A lysine on one of the target's helices stood out at this site, ringed by aspartate and threonine side chains from the antibody. The target was a MafI family immunity protein from an unclassified Pseudoalteromonas, and the binder was an antibody Fv. Every verdict on binding here came from computation on predicted structures, with nothing measured.

The target: MMNNEKYKRGLLLYCQNKLTSFYTQDDDYTDEDINNLIKSVIAGGDFNFTLDNVLKCFDNDYSKIDYYTLSETLADLIYKETKQ

The starting design: VH: QVQLVQSGAEVKKPGASVKVSCKASGYTFTGYFMHWVRQAPGQGLEWMGTIDVGDGTTNYAQKFQGRVSMTRDTSTSTVYMELSSLRYEDTAVYYCARLGFSYDPDDDEDNVSGLDYWGQGTLVTVSS VL: QSVLTQPASVSGSPGQSITISCTGTSSDVRDLEYLSWYQQHPGKAPKLMIYEVSKRASGVSSRFSGSKSGNTASLTISGLQAEDEADYYCFSQMFYRGNVFGGGTKLTVL

Structure prediction before any mutation:
């Protein structure tokens, strides 16, 4: 039997680990660099949600996007798409 | 029972490469990240990088960019770390260590946000 | 650059409590949320003791506890025993510093 709390936590840790290399570089990155990061996570997991779905969670405001907020948002979207 | 078994000790000359293997058993191999950590004699632990075993993507410490390659073979449940252009200061014990959470929805193991199982270590000695 | 600072050594007598600190250089205290502690006896692989700041790994004695205040995490060992003599490392998935170990602390039991 799947434990939804374990799965949610696993997804959060997964997203954090996928984002670590991007956010450990110098902080000289653009909004398009963030777009490409999000696209790479979506493509890597073959997820159906889109970049636009992710950005809408932040009201299309890139200043709200950081390591913690993005990992939480991605984990939630993955959970909603994959829960059964 | 989770177990990580590494390949045996290696002696290499400066400029050579070494490839250390880490065979996993007792868990769903592709649902986890695997980390590599080294320890030079008398020194502390040094993180080298990680591999997402599920899709093969990697994240390396900047110090090792260009010299390290981490791969996996899902058919043998084995992760590999290759370090090239070896120097005397690369003499160390090299460990694989599992990050103890799974992102596989079918995995029943408790998630542990730490390196919960370690290989026995592989001594790599670089000498002329 | 990215540094988790630990004291080089600490000591205590059997039965006492001791604390090992691990201090980050980041102003974002969330960088320590996934901080873990490892015990290493000579010639052996490290052993996970504490993860996620304060959660004990399976089979680890309740004498070991972890906490965080600001950018400093602490490992506390109560009822100190001879077998606790080892090297201790903190490790964090730090937001701006990547994955990093502290320098290590040698615990001597007198």

Numbering ran sequentially along each chain, following no antibody scheme. That lysine was target Lys18.

## Mutant 1

Heavy F101V/N111E with light E52W was predicted to bind far less tightly than the start, our first running best. In CDR-H3, heavy Phe101 had rested on target Leu13 and Tyr14, and heavy Asn111 had hydrogen-bonded to the backbone of target Lys6. Light Glu52 had formed a salt bridge with target Arg9, which tryptophan cannot do. No reliable pose emerged, and no single replacement could be blamed.

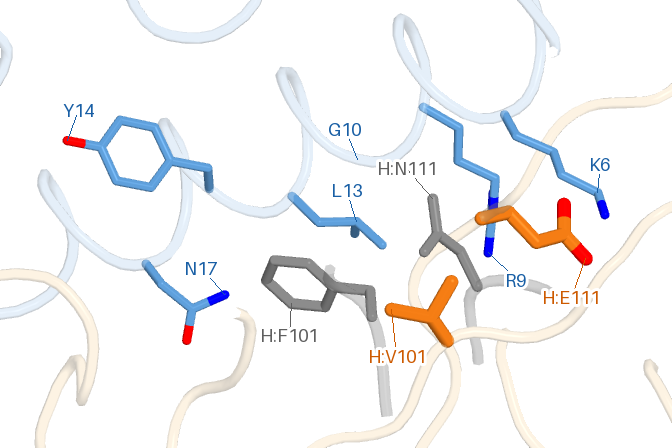
Heavy F101V/N111E laid onto the earlier pose near target Lys6, Leu13 and Tyr14, with old side chains gray, new ones orange and target residues blue. Here and below, any dashes link polar atoms that lie close in one sampled model; some don't hold up in repeat predictions, and the text doesn't count them.

## Mutant 2

For heavy F33A with light E52D, the takeaway was weaker predicted binding. Heavy Phe33, in CDR-H1, had lain against target Tyr14, Asn17 and Lys18. Alanine may have left a gap there, or the shorter light Asp52 may have struggled to reach target Arg9, but the complex was too uncertain to tell.

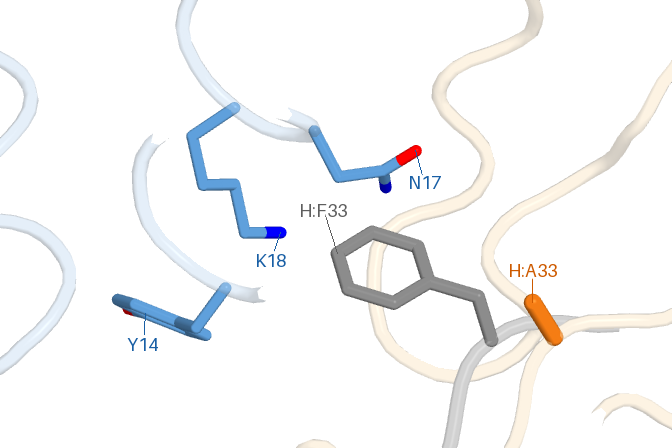
Heavy F33A beside target Tyr14, Asn17 and Lys18.

## Mutant 3

Heavy N59G with light R97T was expected to lower affinity sharply. Heavy Asn59, in CDR-H2, had leaned on target Ser21, while light Arg97, in CDR-L3, had only grazed target Thr24. The mutant could not be placed with confidence. Glycine might have loosened its surroundings, though neither replacement was tested alone.

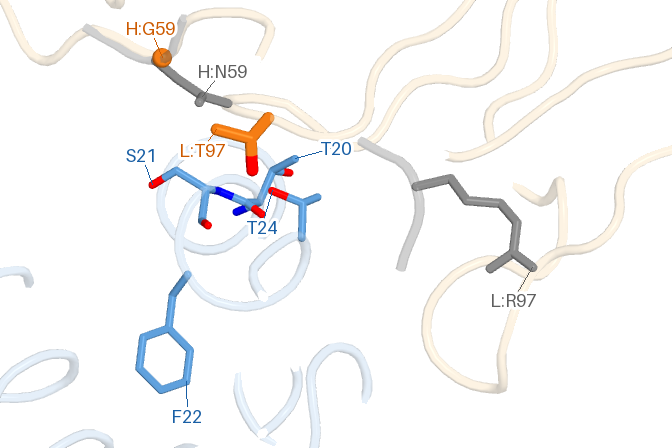
Heavy N59G and light R97T laid onto the earlier pose near target Ser21 and Thr24.

## Mutant 4

Heavy T50D brought a predicted loss of affinity. The threonine had made no lasting contact with the target, and the mutant had no dependable pose, so contacts could not explain this one.

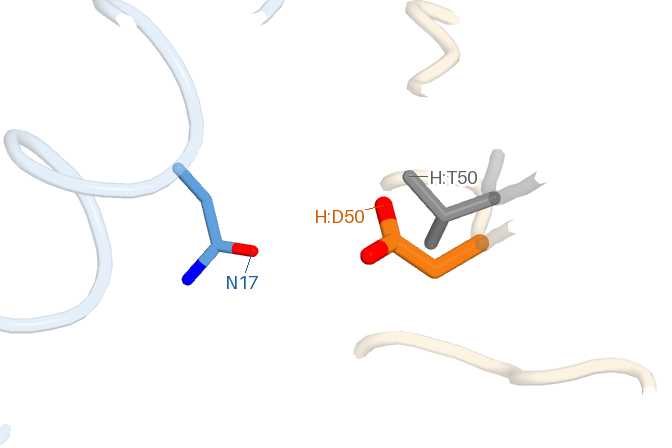
Heavy T50D near target Asn17.

## Mutant 5

Heavy F33L was modelled as binding much less tightly than the running best, with no convincing pose. Leucine kept the position hydrophobic, so the patch around target Tyr14, Asn17 and Lys18 probably suited the flat ring in particular.

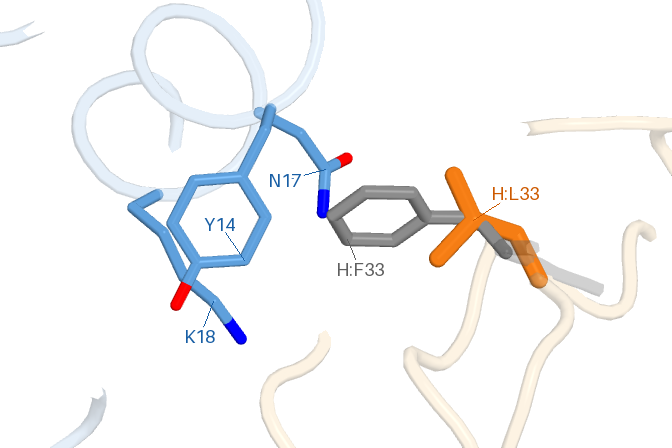
Heavy F33L beside target Tyr14, Asn17 and Lys18.

## Mutant 6

The takeaway for light K55Q was that predicted binding improved. Light Lys55, in CDR-L2, had held a positive charge close to target Arg9. The neutral glutamine made no persistent contact, so the benefit probably came from relieving repulsion. Elsewhere, light Phe95 gained packing against target Gln16 and Asn17, while heavy Asp108 and light Asp31 each lost a hydrogen bond, to target Lys6 and Tyr68 respectively. This became the running best.

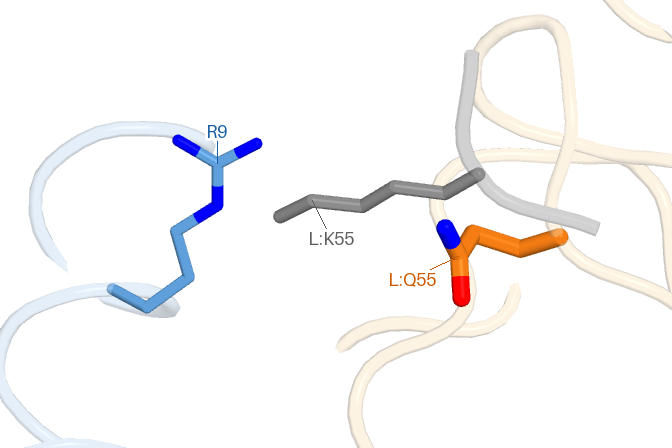
Light K55Q near target Arg9.

## Mutant 7

Heavy D52Q with light R30W/R97L was expected to cut affinity severely. Heavy Asp52, in CDR-H2, had formed a salt bridge with target Lys18, while light Arg30 had rested on target Tyr68 and light Arg97 had brushed target Thr24. Losing the charge pair was a plausible cause, but the replacements came together and gave no trustworthy pose.

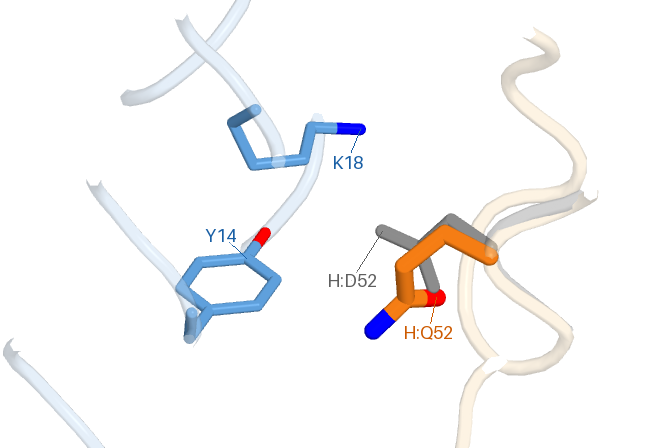
Heavy D52Q laid onto the earlier pose beside target Tyr14 and Lys18.

## Mutant 8

Heavy Y103F with light Y34F/F95R produced a predicted gain in affinity. Without its hydroxyl, heavy residue 103 kept target Tyr14 and added Leu11 and Phe47, hydrophobic neighbours well suited to phenylalanine. Light residue 34 gave up a hydrogen bond to target Gln16, but added Leu12 to its packing against Arg9, Leu13 and Gln16. Light residue 95 kept target Tyr67 and exchanged Gln16 and Asn17 for Tyr68 and the acidic Asp66.

The pose also shifted, with heavy Leu99 picking up target Leu13 as heavy Phe101 left it. Credit belonged to the whole set, which was carried forward.

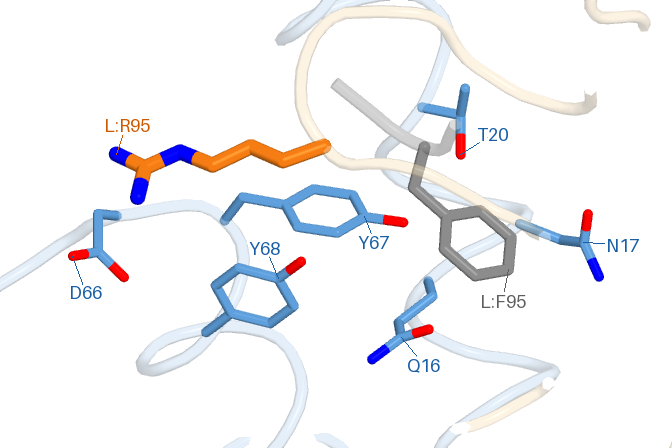
Light F95R among target Gln16, Asn17, Asp66, Tyr67 and Tyr68.

## Mutant 9

Light G98R was predicted to bind far more weakly than the running best. This CDR-L3 glycine had skimmed target Thr20 and Thr24, whereas arginine only skimmed Gln25. Light Gln93 and Tyr96 found new contacts, but light Arg95 lost its packing on target Asp66, suggesting that the extra bulk disturbed the loop.

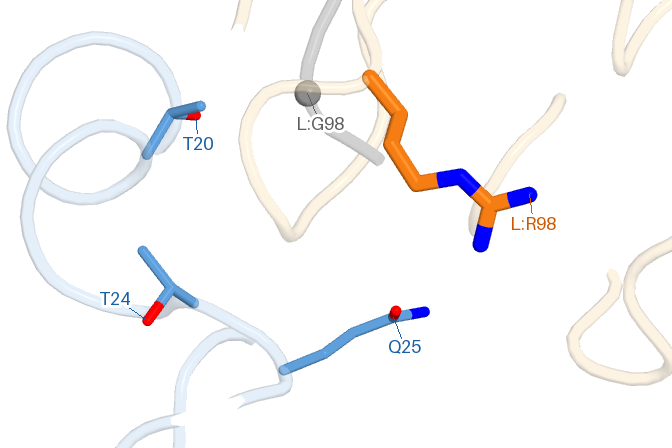
Light G98R near target Thr20, Thr24 and Gln25.

## Mutant 10

With heavy N59Q and light R30F, computed binding deteriorated. Heavy Asn59 had packed against target Thr20 and Ser21; glutamine kept Thr20 and hydrogen-bonded to the backbone of Lys18 and Ser21. Light Phe30, however, scarcely reached target Tyr68, and light Arg95 slipped off target Asp66 and Tyr67. Those losses may have outweighed the hydrogen bonds.

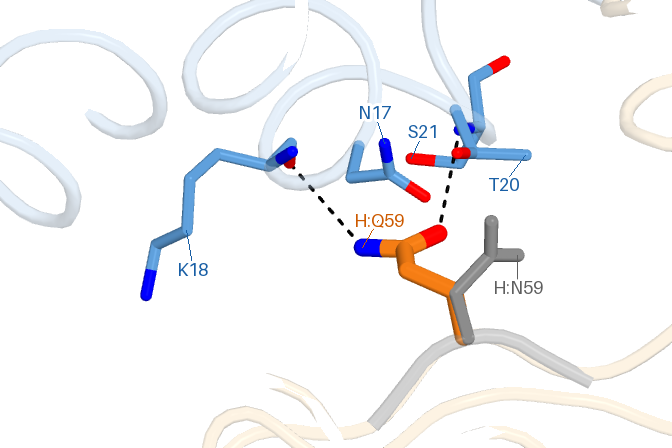
Heavy N59Q beside target Lys18, Thr20 and Ser21.

## Mutant 11

Light Q93D was expected to lower affinity. This CDR-L3 glutamine had nestled against target Leu13, Gln16 and Asn17, hydrogen-bonding to Thr20 and the Gln16 backbone. Aspartate bonded to target Gln16 and Tyr67 but lost the packing, perhaps because it was shorter and charged.

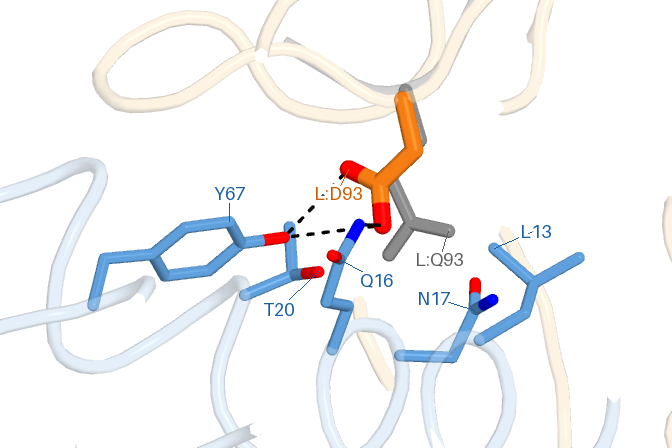
Light Q93D among target Leu13, Gln16, Asn17, Thr20 and Tyr67.

## Mutant 12

Heavy N59M with light N99D led to a predicted affinity loss. Methionine, lacking asparagine's polar amide, traded target Thr20 and Ser21 for Asn17. Light residue 99 lost its faint touch on target Asn17, and light Arg95 again came away from target Asp66. Either replacement could have been responsible.

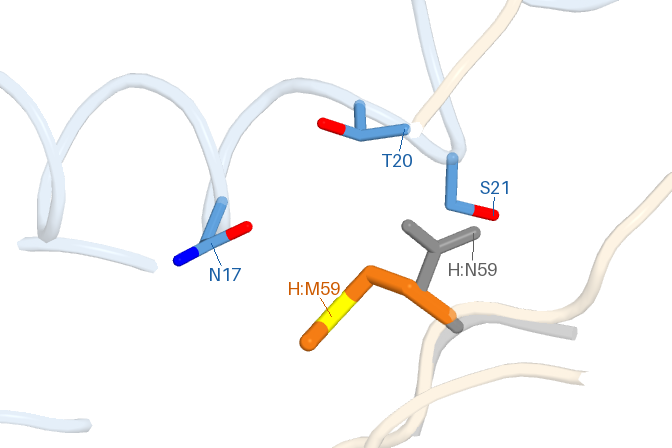
Heavy N59M beside target Asn17, Thr20 and Ser21.

## Mutant 13

Heavy P105F/S113F was predicted to bind more tightly than the running best. Both CDR-H3 positions had been marginal, with proline grazing target Lys83 and serine grazing target Arg9, Gly10 and Leu13. Now heavy Phe105 lay against target Met2 and Tyr7, and heavy Phe113 covered target Lys6, Arg9, Gly10 and Leu13. Having no side chain, that glycine probably left room for a ring on the helix.

Heavy Asn59 also gained a hydrogen bond to the target's Lys18 backbone, and light Asp28 met target Tyr68. Both replacements were kept.

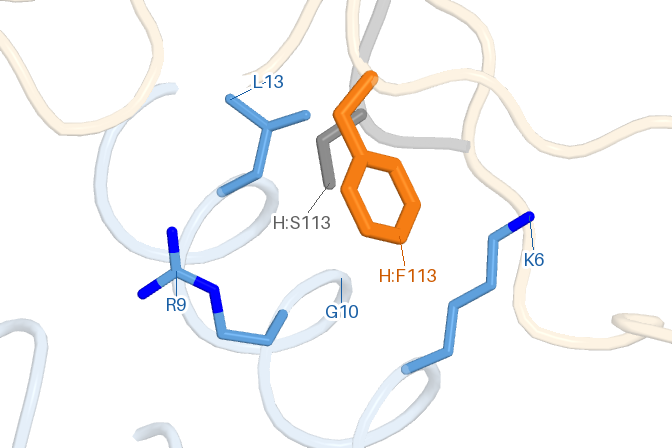
Heavy S113F beside target Lys6, Arg9, Gly10 and Leu13.

## Mutant 14

For heavy D55L/D107V with light R97I, the takeaway was a steep fall in predicted binding. Heavy residue 55 stayed on target Gly44 but lost its salt bridge to Lys18. Heavy residue 107 lost a glancing contact with target Met1, and light residue 97 still just brushed target Thr24. Heavy Asn59 also lost bonds to the target's backbone. The missing salt bridge was the likeliest cause, though it was not isolated.

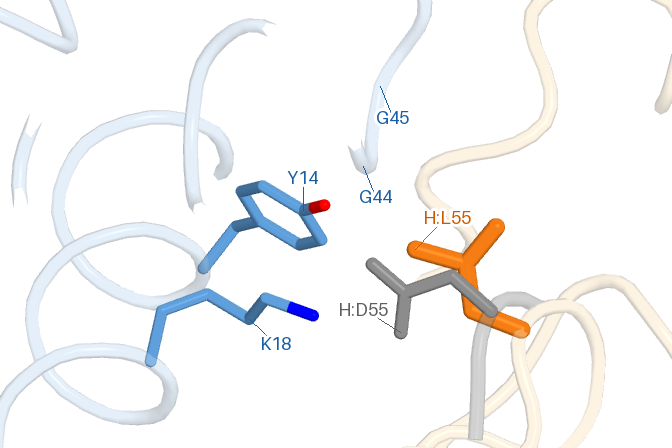
Heavy D55L near target Lys18 and Gly44.

## Mutant 15

Heavy F113V was expected to reduce affinity greatly. Valine held target Leu13 but no longer reached Lys6, Arg9 or Gly10. This lone replacement suggested that the ring's breadth mattered, beyond simply being hydrophobic.

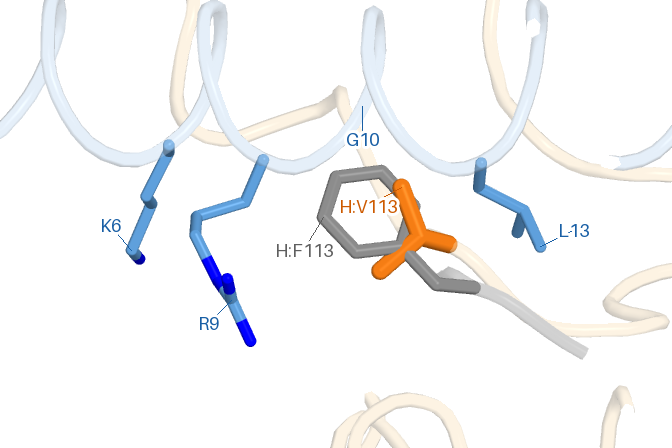
Heavy F113V beside target Lys6, Arg9, Gly10 and Leu13.

## Mutant 16

Light R30V gave a predicted drop in affinity. By now, this CDR-L1 arginine had packed against target Tyr68, bonded to it through the backbone, and formed a salt bridge with target Glu72. Valine kept none of that, and light Asp28 and Asp31 also lost contacts with target Tyr68. Both length and charge probably counted.

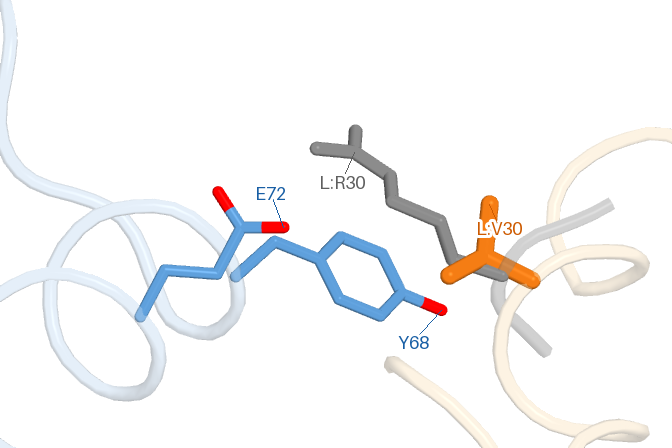
Light R30V near target Tyr68 and Glu72.

## The design and its lessons

The overall best was mutant 13, carrying heavy Y103F/P105F/S113F and light Y34F/K55Q/F95R. It was predicted to bind far better than the start, with a confidently modelled interface.

Its sequence: VH: QVQLVQSGAEVKKPGASVKVSCKASGYTFTGYFMHWVRQAPGQGLEWMGTIDVGDGTTNYAQKFQGRVSMTRDTSTSTVYMELSSLRYEDTAVYYCARLGFSFDFDDDEDNVFGLDYWGQGTLVTVSS VL: QSVLTQPASVSGSPGQSITISCTGTSSDVRDLEFLSWYQQHPGKAPKLMIYEVSQRASGVSSRFSGSKSGNTASLTISGLQAEDEADYYCFSQMRYRGNVFGGGTKLTVL

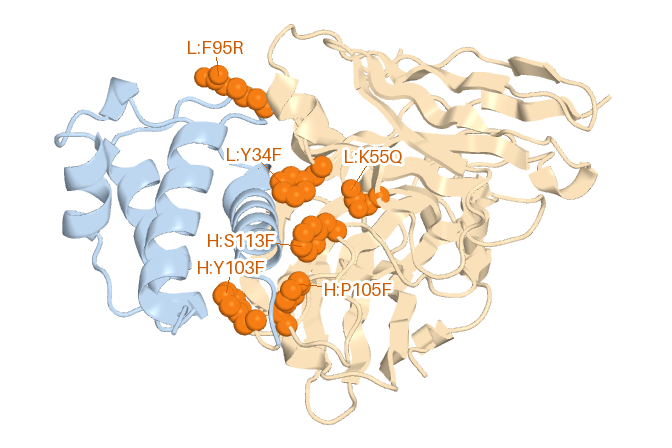
The whole final complex, with the target pale blue, the binder pale orange and side chains that differ from the start as orange spheres.

So what did this target want? The predictions favored aromatic rings along its helical face from Lys6 to Lys18, supplied by phenylalanines at heavy 33, 101, 103, 105 and 113 and light 34. The evidence was most direct at heavy 33 and 113.

Around those rings, they favored complementary charges: heavy Asp52 and Asp55 for target Lys18, light Glu52 for target Arg9, and light Arg30 and Arg95 for target Glu72 and Asp66, with both arginines also against Tyr68. Amides appeared to suit light 93, as glutamine, and less certainly heavy 59, as asparagine.

They argued against a positive charge at light 55, arginine at light 98, aspartate at heavy 50 or light 93, and trading a broad ring or a salt bridge for an aliphatic side chain.